The target was a SnoaL-like protein from Actinophytocola.

Target sequence: MLDPIELADRYVAVWNEPSSEVRRATVGALWADDGMHFLQPPDEAAKAAERLSLVAVFQARGHDQLTARVERAYDEFVAPGTMTFRRHGDVARVHDVVRLGWEAVSGDAVVGWGTDVLLLDADGRIRADYQFIEA

Starting nanobody, numbered sequentially along the chain: QVQLVESGGGLVQPRGSLRLSCAASGFTNTILFMSWYRQAPGKEREMVSTIALFADATNYSDSVKGRFTISRDNAKNTVYLHMNSLKPEDTAVYYCNAITLFSSPWGQGTQVTVSS

Here is the predicted structure of the unmutated complex.
């Protein structure tokens, strides 16, 4: 089982990874085979869903969908040079739950931050990742 | 990135019809919702219609219900606004908006003018 800080650093690093092959390999190493990622819906998406009497649920399951989710975020935000992500604050663990914080940085400005709650399986791989974009 | 291009605006007589188009390009598989907004001179931009791209769900502002229809053609990555029974108060710049997982881009707008 990885040290929680090492896990958190590797987790954040995958979102900045320019190599698609390395991204896929890292997802395979960090998430369980049927691992999940749940994203808190952006406010505008949640509001649009409410206008349509829907509840937005954003998820990825399994390594193929997880890799696609990470690749999309890389292509949208990191590849253009718009921002990079870095771990921020404490890494906490209670039993099989790890909580970590992160920042999105553009140049020398923090332009966003969030929290992920990682539920680990018995082998220390991510079974479920709950991602909260705080700002 | 997602880019949006509107077309189909123009000058139309009262009670006439127009069809606006919004073509999406780039990372279009991240688009969750597409909307039409409009802005008349001196007014705030207002929502006209929204369509979900993952479900059969649409919404319309009260001012256009029964007159306007939003539709999509997924093969062309295009959303349409079918405007019927047009009135002078529908005169505005019409903007297409997409809501993606990561961003909420806007098109440049297309002018609709309904003669009085």
């Amino acid at each position: 089982m990885l040290d929680p800080i090492e896990l958190a650093d590797r987790y954040v690093a995958v979102w900045n990874e320019p190599s698609s092959e390395v991204r896929r390999a890292t997802v395979g190493a960090l998430w369980a085979d049927d691992g999940m990622h749940f994203l808190q819906p952006p406010d505008e998406a949640a509001k649009a869903a409410e206008r349509l009497s829907l509840v937005a649920v954003f998820q990825a399951r399994g390594h193929d969908q997880l890799t696609a989710r990470v690749e999309r975020a890389y292509d949208e935000f990191v590849a253009p040079g718009t921002m990079t992500f870095r771990r921020h604050g404490d890494v906490a663990r209670v039993h099989d739950v790890v909580r970590l914080g992160w920042e999105a940085v553009s140049g020398d400005a923090v332009v966003g931050w969030g929290t992920d709650v990682l539920l680990l399986d018995a082998d220390g791989r991510i079974r479920a990742d709950y991602q909260f974009i705080e700002a | 990135q997602v880019q949006l291009v509107e077309s189909g605006g123009g000058l139309v007589q009262p009670r006439g019809s127009l069809r606006l188009s919004c073509a999406a390009s780039g990372f279009t598989n991240t688009i969750l919702f597409m909307s039409w907004y409009r802005q008349a001179p001196g007014k705030e931009r207002e929502m006209v219609s929204t369509i979900a791209l993952f479900a059969d769900a649409t919404n319309y502002s009260d001012s256009v219900k029964g007159r306007f229809t939003i539709s999509r053609d997924n093969a062309k990555n295009t959303v349409y606004l079918h405007m019927n029974s047009l009135k002078p108060e529908d005169t505005a710049v019409y903007y297409c908006n997409a809501i993606t997982l990561f961003s909420s881009p806007w098109g440049q707008g297309t002018q609709v003018t309904v003669s009085s």

All structures and effects on binding were predicted from computer models of the interface, and none was measured.

## Mutant 1: Ala55 and Ile99

Modeling suggested that, upon changing alanine 55 to arginine and isoleucine 99 to methionine, the binder lost affinity for the target. In the starting design, the first incumbent, Ala55 in CDR2 grazed target Leu54, while Ile99 in CDR3 lay against target Glu44 and Ala45. The mutant could not be placed reliably, and neither substitution could be blamed alone.

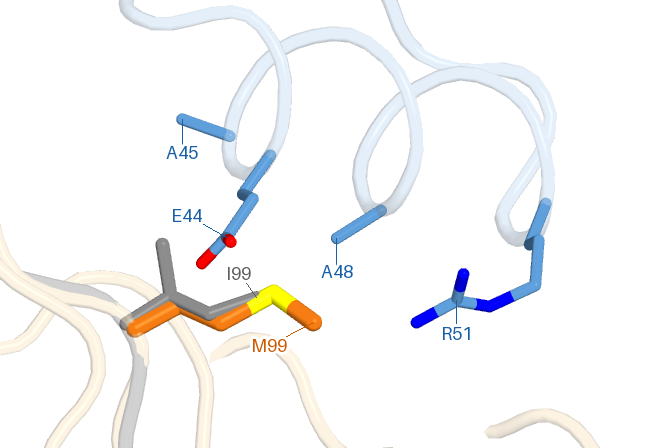
Isoleucine 99 to methionine, overlaid on the incumbent's pose, with the old side chain gray, the new one orange, and target Glu44, Ala45, Ala48 and Arg51 blue. Each close-up shows one of several predicted models, with close polar atoms joined by dashes; the description keeps to bonds found in a majority of the models.

## Mutant 2: Ala57

Computationally, the binder with alanine 57 changed to serine bound less favorably than the incumbent. The alanine's methyl group had rested on target Leu52. A hydroxyl may have suited that nonpolar contact less well in this background, but no dependable pose emerged to show it.

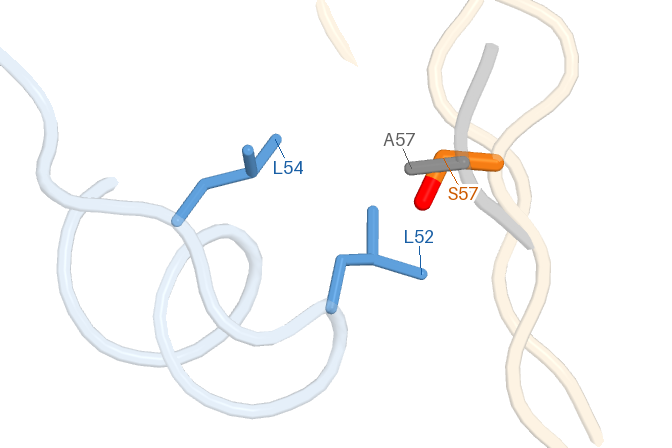
Alanine 57 to serine, with target Leu52 and Leu54.

## Mutant 3: Leu32 and Phe33

With leucine 32 changed to glycine and phenylalanine 33 to tryptophan, the binder's hold was predicted to loosen. In CDR1, Leu32 had met target Phe58, and Phe33 had covered a helical patch of target Ala45, Ala48, Ala49 and Leu52. The mutant's placement was uncertain; either removing one hydrophobic side chain or enlarging its neighbor could have spoiled the fit.

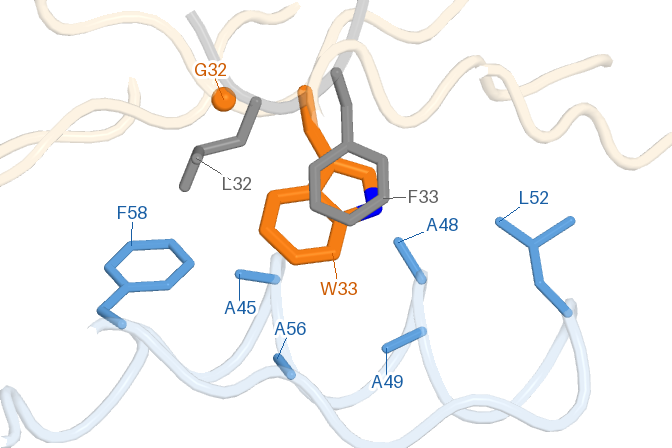
Leucine 32 to glycine and phenylalanine 33 to tryptophan, with target Ala45, Ala48, Ala49, Leu52 and Phe58.

## Mutant 4: Ala57 and Ser103

As for alanine 57 to serine with serine 103 to threonine, predicted binding got worse. Binder Ser103 had hydrogen-bonded to target Glu76. Threonine kept a hydroxyl, but without a reliable pose the bond's fate was unknown, and the substitution at 57 had already been unfavorable alone.

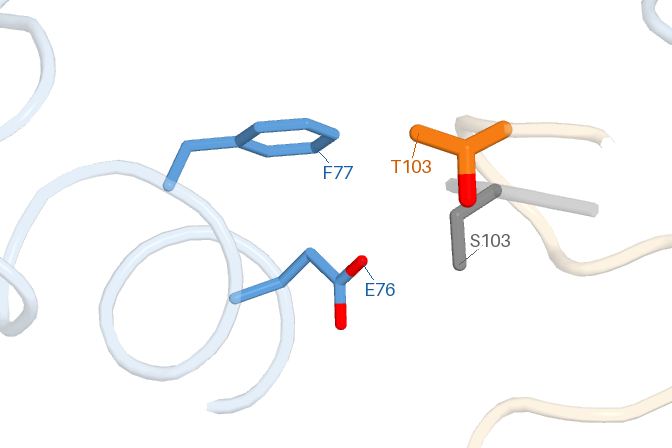
Serine 103 to threonine, with target Glu76 and Phe77.

## Mutant 5: Thr50

Modeling suggested that changing threonine 50 to histidine cost the binder affinity. The threonine had formed a hydrogen bond with target Arg51. The bulkier imidazole perhaps could not reproduce that geometry, although the modeled complex was too uncertain to tell.

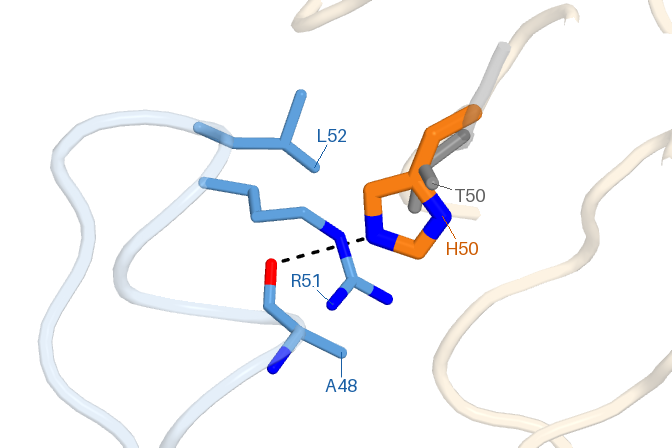
Threonine 50 to histidine, with target Ala48, Arg51 and Leu52.

## Mutant 6: Phe27 and Phe102

Computationally, the binder carrying phenylalanine 27 to leucine and phenylalanine 102 to tyrosine bound comparably to the incumbent. Leu27 preserved the contact with target Asp75 and also reached Glu76. Tyr102 still lay against target Ala73, Glu76 and Phe77, but traded packing against Arg69 and Arg72 for a hydrogen bond to Arg69. Neither substitution was kept.

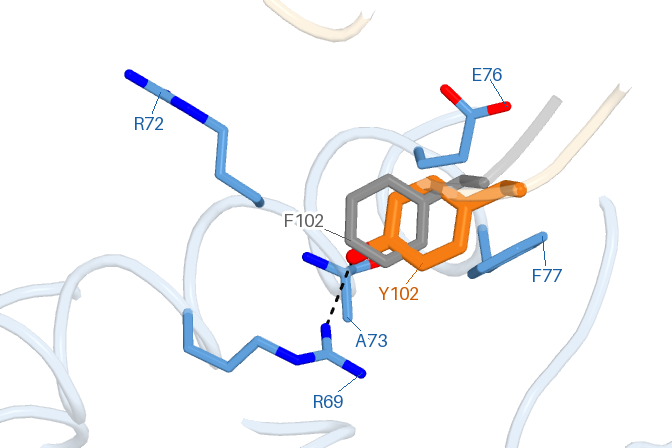
Phenylalanine 102 to tyrosine, with target Arg69, Arg72, Ala73, Glu76 and Phe77.

## Mutant 7: Phe27 and Phe33

Once phenylalanine 27 was changed to tryptophan and phenylalanine 33 to isoleucine, the binder's modeled hold loosened. The original rings had leaned on target Asp75 and the alanine-rich patch, respectively. No trustworthy pose remained. Branched isoleucine may have covered the patch poorly, though the tryptophan could also have contributed.

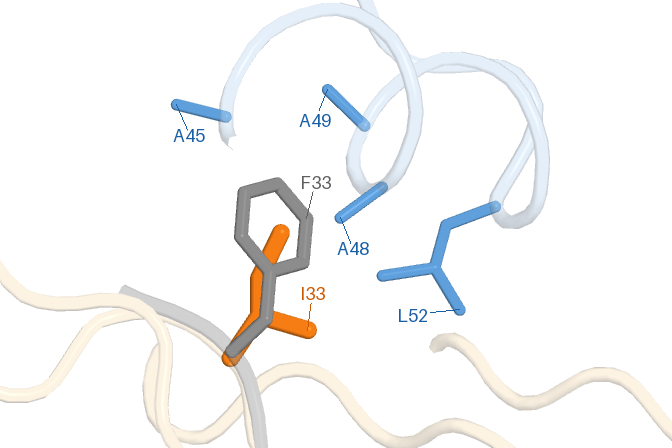
Phenylalanine 33 to isoleucine, with target Ala45, Ala48, Ala49 and Leu52.

## Mutant 8: Phe33

When it came to phenylalanine 33 to methionine alone, computed binding worsened. The mutant had no well-defined position on the target. Because methionine is also nonpolar, the result suggested that the target's small alanine side chains favored a flat, rigid ring over a flexible chain.

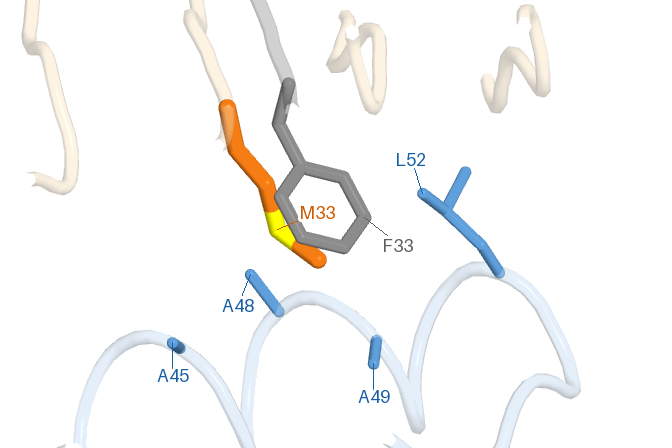
Phenylalanine 33 to methionine, with target Ala45, Ala48, Ala49 and Leu52.

## Mutant 9: Phe54

Modeling suggested that, upon changing phenylalanine 54 to isoleucine, the binder retained its affinity. The ring had touched target Leu54, whereas isoleucine found no steady partner, and binder Ala57 also lost its packing against target Leu52. These CDR2 contacts therefore seemed to contribute little. The incumbent stayed.

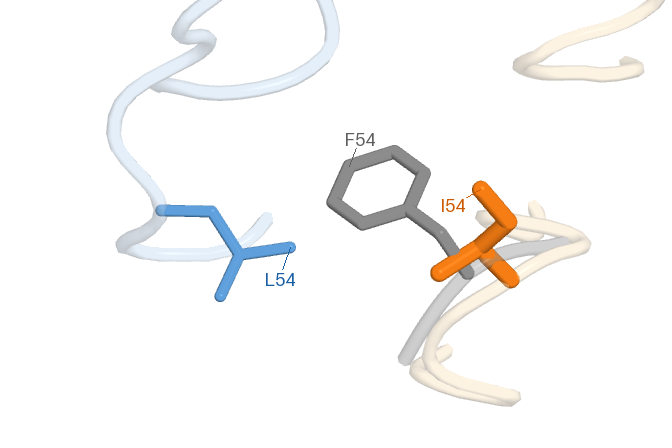
Binder phenylalanine 54 to isoleucine, with target Leu54.

## Mutant 10: Phe33 and Ala57

Computationally, the binder carrying phenylalanine 33 to asparagine and alanine 57 to leucine bound less well than the incumbent. Both original residues had contacted target Leu52, and their replacements could not be located with confidence. A small polar amide was plausibly a poor match for the nonpolar patch, but its effect was not separated from the leucine's.

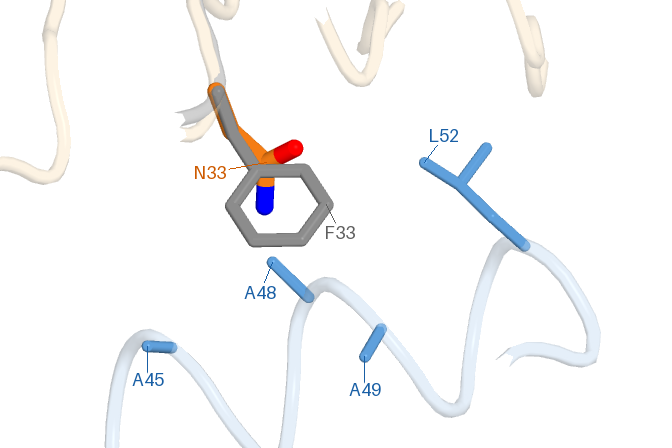
Phenylalanine 33 to asparagine, overlaid on the incumbent's pose, with target Ala45, Ala48, Ala49 and Leu52.

## Mutant 11: Asn29 and Leu32

With asparagine 29 changed to lysine and leucine 32 to phenylalanine, the binder's predicted grip held about level. Asn29 had brushed target Arg72, and lysine only skimmed Arg72 and Glu76. Phe32 met target Phe58 as leucine had, suggesting room for either hydrophobic residue, while binder Phe54 lost its packing against target Leu54. The pair was not carried forward.

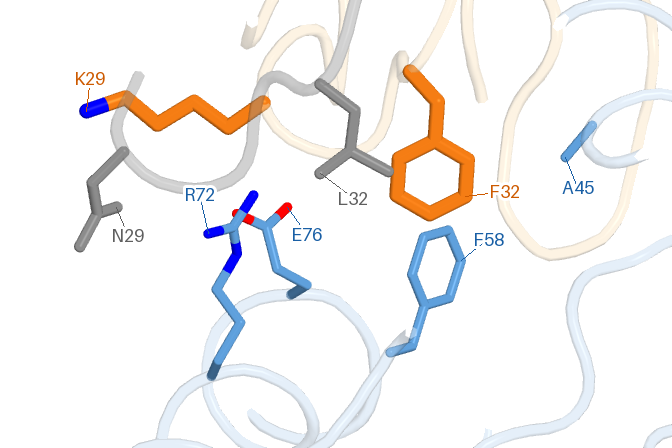
Asparagine 29 to lysine and leucine 32 to phenylalanine, with target Ala45, Phe58, Arg72 and Glu76.

## Mutant 12: Leu101 and Ser103

As for leucine 101 to glutamate with serine 103 to lysine, predicted binding got far better. Glu101 kept leucine's contact with target Phe58, added one with Leu39, and formed salt bridges with Arg69 and Arg72. Lys103 replaced serine's hydrogen bond to target Glu76 with a salt bridge and lay along Glu76 and Phe77. Nearby, binder Phe102 gained target Leu39, and binder Ser104 gained target Glu44.

Matching both kinds of charge on this target helix probably explained the gain, although neither substitution was tested alone. This mutant became the incumbent.

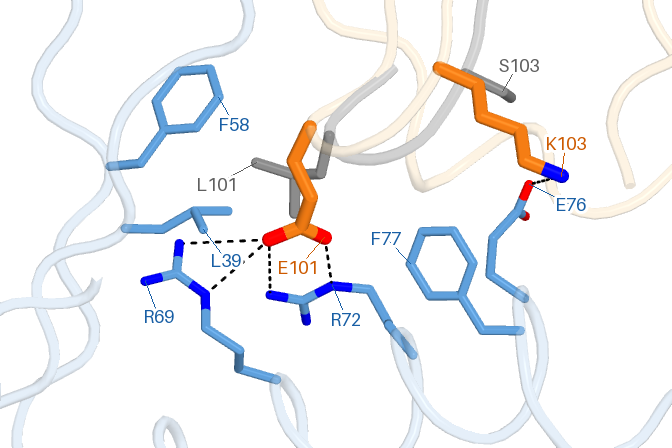
Leucine 101 to glutamate and serine 103 to lysine, with target Leu39, Phe58, Arg69, Arg72, Glu76 and Phe77.

## Mutant 13: Phe27 and Phe33

Modeling suggested that, upon changing phenylalanine 27 to aspartate and phenylalanine 33 to tryptophan, the binder suffered a large loss of affinity. Phe27 had adjoined target Asp75, and Phe33 had covered target Ala48, Ala49 and Leu52. Repulsion between aspartates and an oversized indole were both possible causes, with no reliable pose to distinguish them.

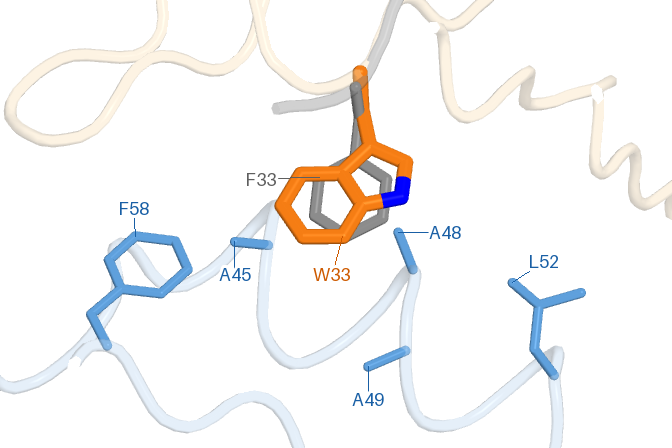
Phenylalanine 33 to tryptophan, with target Ala45, Ala48, Ala49, Leu52 and Phe58.

## Mutant 14: Ser104

Computationally, the binder with serine 104 changed to valine bound more favorably than the incumbent and replaced it. Valine kept serine's contact with target Glu44 and also reached Pro42. Its methyl groups likely suited the nonpolar proline ring, outweighing the loss of packing between binder Thr50 and target Leu52.

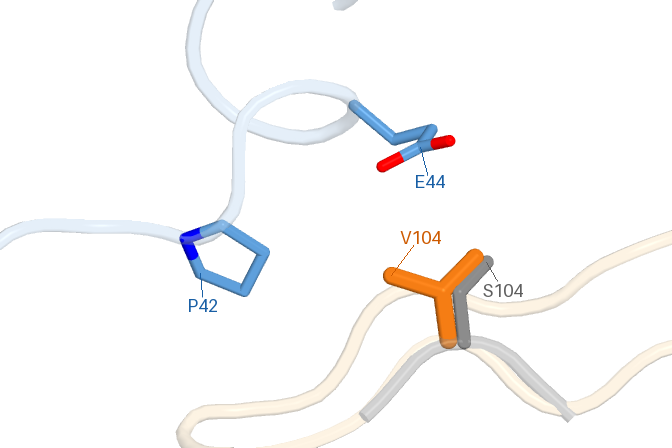
Serine 104 to valine, with target Pro42 and Glu44.

## Mutant 15: Phe102

Once phenylalanine 102 was changed to isoleucine, the binder's hold was predicted to loosen sharply. The ring had spanned target Leu39, Arg72, Ala73, Glu76 and Phe77, whereas isoleucine reached only Glu76 and Phe77, apparently leaving the site underfilled. Binder Asn29 gained a hydrogen bond to target Arg72 and binder Thr50 regained target Leu52, but these did not compensate.

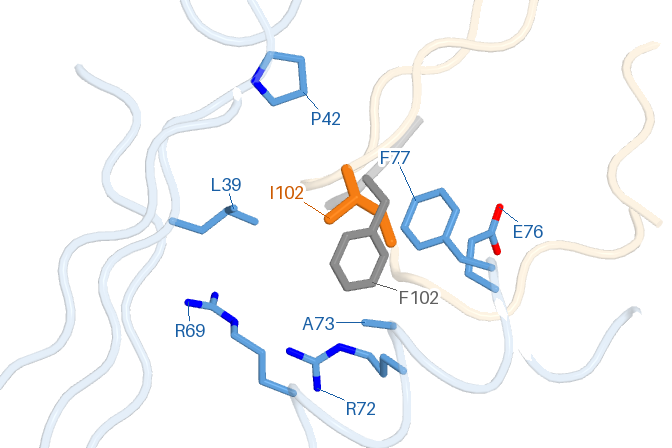
Phenylalanine 102 to isoleucine, with target Leu39, Arg72, Ala73, Glu76 and Phe77.

## Mutant 16: Ala57 and Thr58

When it came to alanine 57 to serine with threonine 58 to serine, computed binding improved, and both were kept. Ser57 only grazed target Leu52, where alanine had sat snugly, and binder residue 58 touched it lightly before and after. These contacts did not explain the gain, especially as Ser57 had been unfavorable in the starting design. The binder's framework Tyr37, however, gained packing against target Glu44 and a hydrogen bond to target Arg51, perhaps through a small shift in seating.

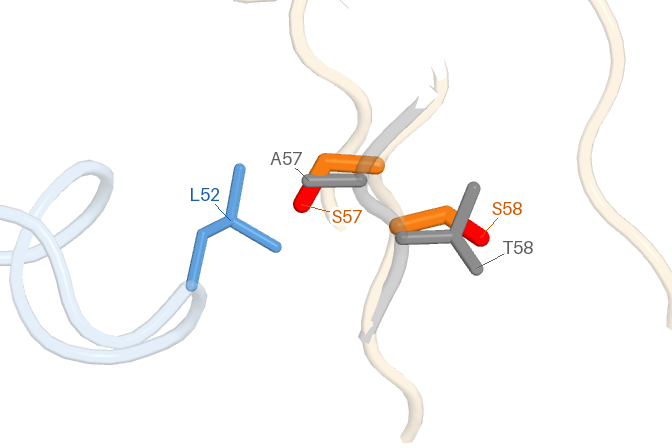
Alanine 57 to serine and threonine 58 to serine, with target Leu52.

## Mutant 17: Ser58 and Val104

Modeling suggested that, upon reverting serine 58 to threonine and valine 104 to serine, the binder lost affinity. Binder residue 58 still only brushed target Leu52, but Ser104 gave up target Pro42, and binder Tyr37 no longer packed against target Glu44. This agreed with valine's earlier benefit, without excluding a role for the threonine.

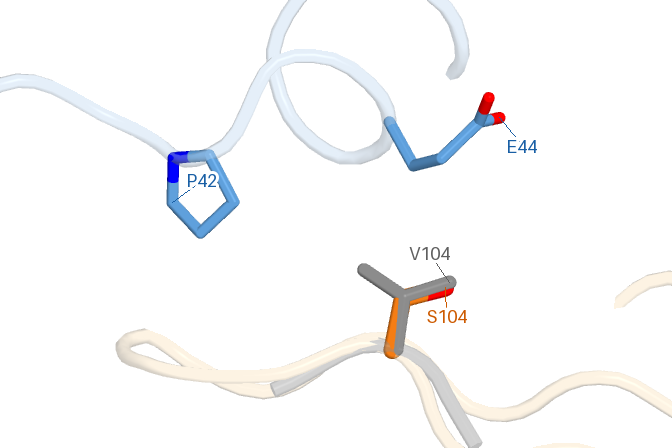
Valine 104 to serine, with target Pro42 and Glu44.

## Mutant 18: Ala55 and Val104

Computationally, the binder carrying alanine 55 to leucine and valine 104 to serine bound less favorably than the incumbent. Ala55 had lacked a steady partner, and leucine made only glancing contact with target Leu54. Ser104 again missed target Pro42, while binder Tyr37 lost both its packing and its hydrogen bond with target Glu44. Removing valine was the likelier cause.

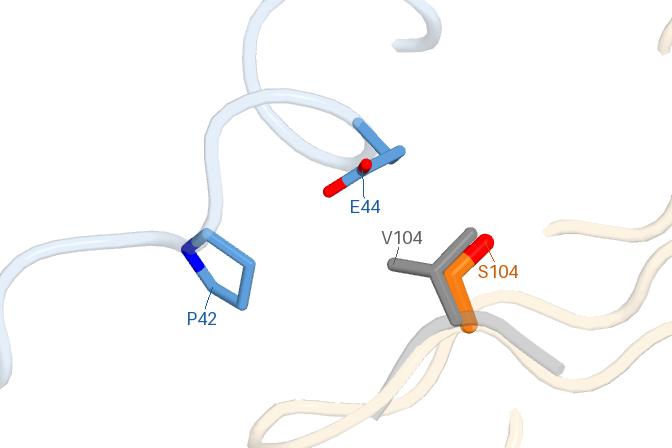
Valine 104 to serine, beside target Pro42 and Glu44.

## The final design and the target's preferences

Mutant 16 was the best design, predicted to bind far better than the start and modeled with a confident interface. It carried alanine 57 to serine, threonine 58 to serine, leucine 101 to glutamate, serine 103 to lysine and serine 104 to valine.

Final sequence: QVQLVESGGGLVQPRGSLRLSCAASGFTNTILFMSWYRQAPGKEREMVSTIALFADSSNYSDSVKGRFTISRDNAKNTVYLHMNSLKPEDTAVYYCNAITEFKVPWGQGTQVTVSS

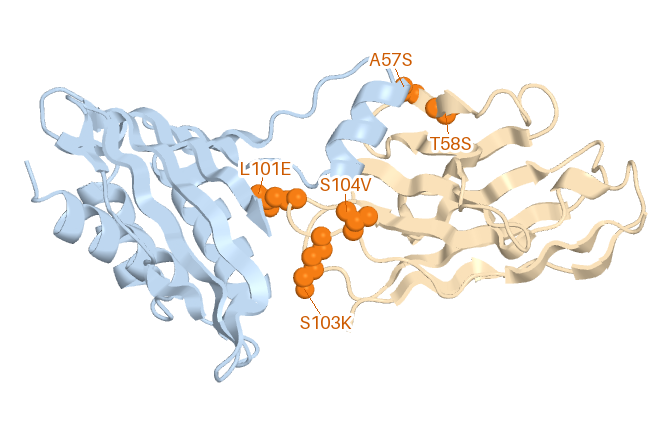
The final complex, with the target pale blue, the binder pale orange and the side chains that differ from the start as orange spheres.

The predictions favored a CDR3 with an aromatic ring flanked by opposite charges: glutamate at 101 facing target Arg69 and Arg72, phenylalanine at 102, and lysine at 103 facing target Glu76. Tyrosine at 102 appeared tolerable in the starting background. Beyond these, the models preferred nonpolar valine at 104 against target Pro42, phenylalanine at 33 over target Ala48, Ala49 and Leu52, and threonine at 50 hydrogen-bonded to target Arg51. Binder positions 32 and 54 accepted another hydrophobic residue, while serines at 57 and 58 were favored as a pair in the improved background.

The changes to avoid, by these predictions, were isoleucine at binder position 102, histidine at 50, a return to serine at 104, and replacement of Phe33, which was unfavorable in every mutant that included it.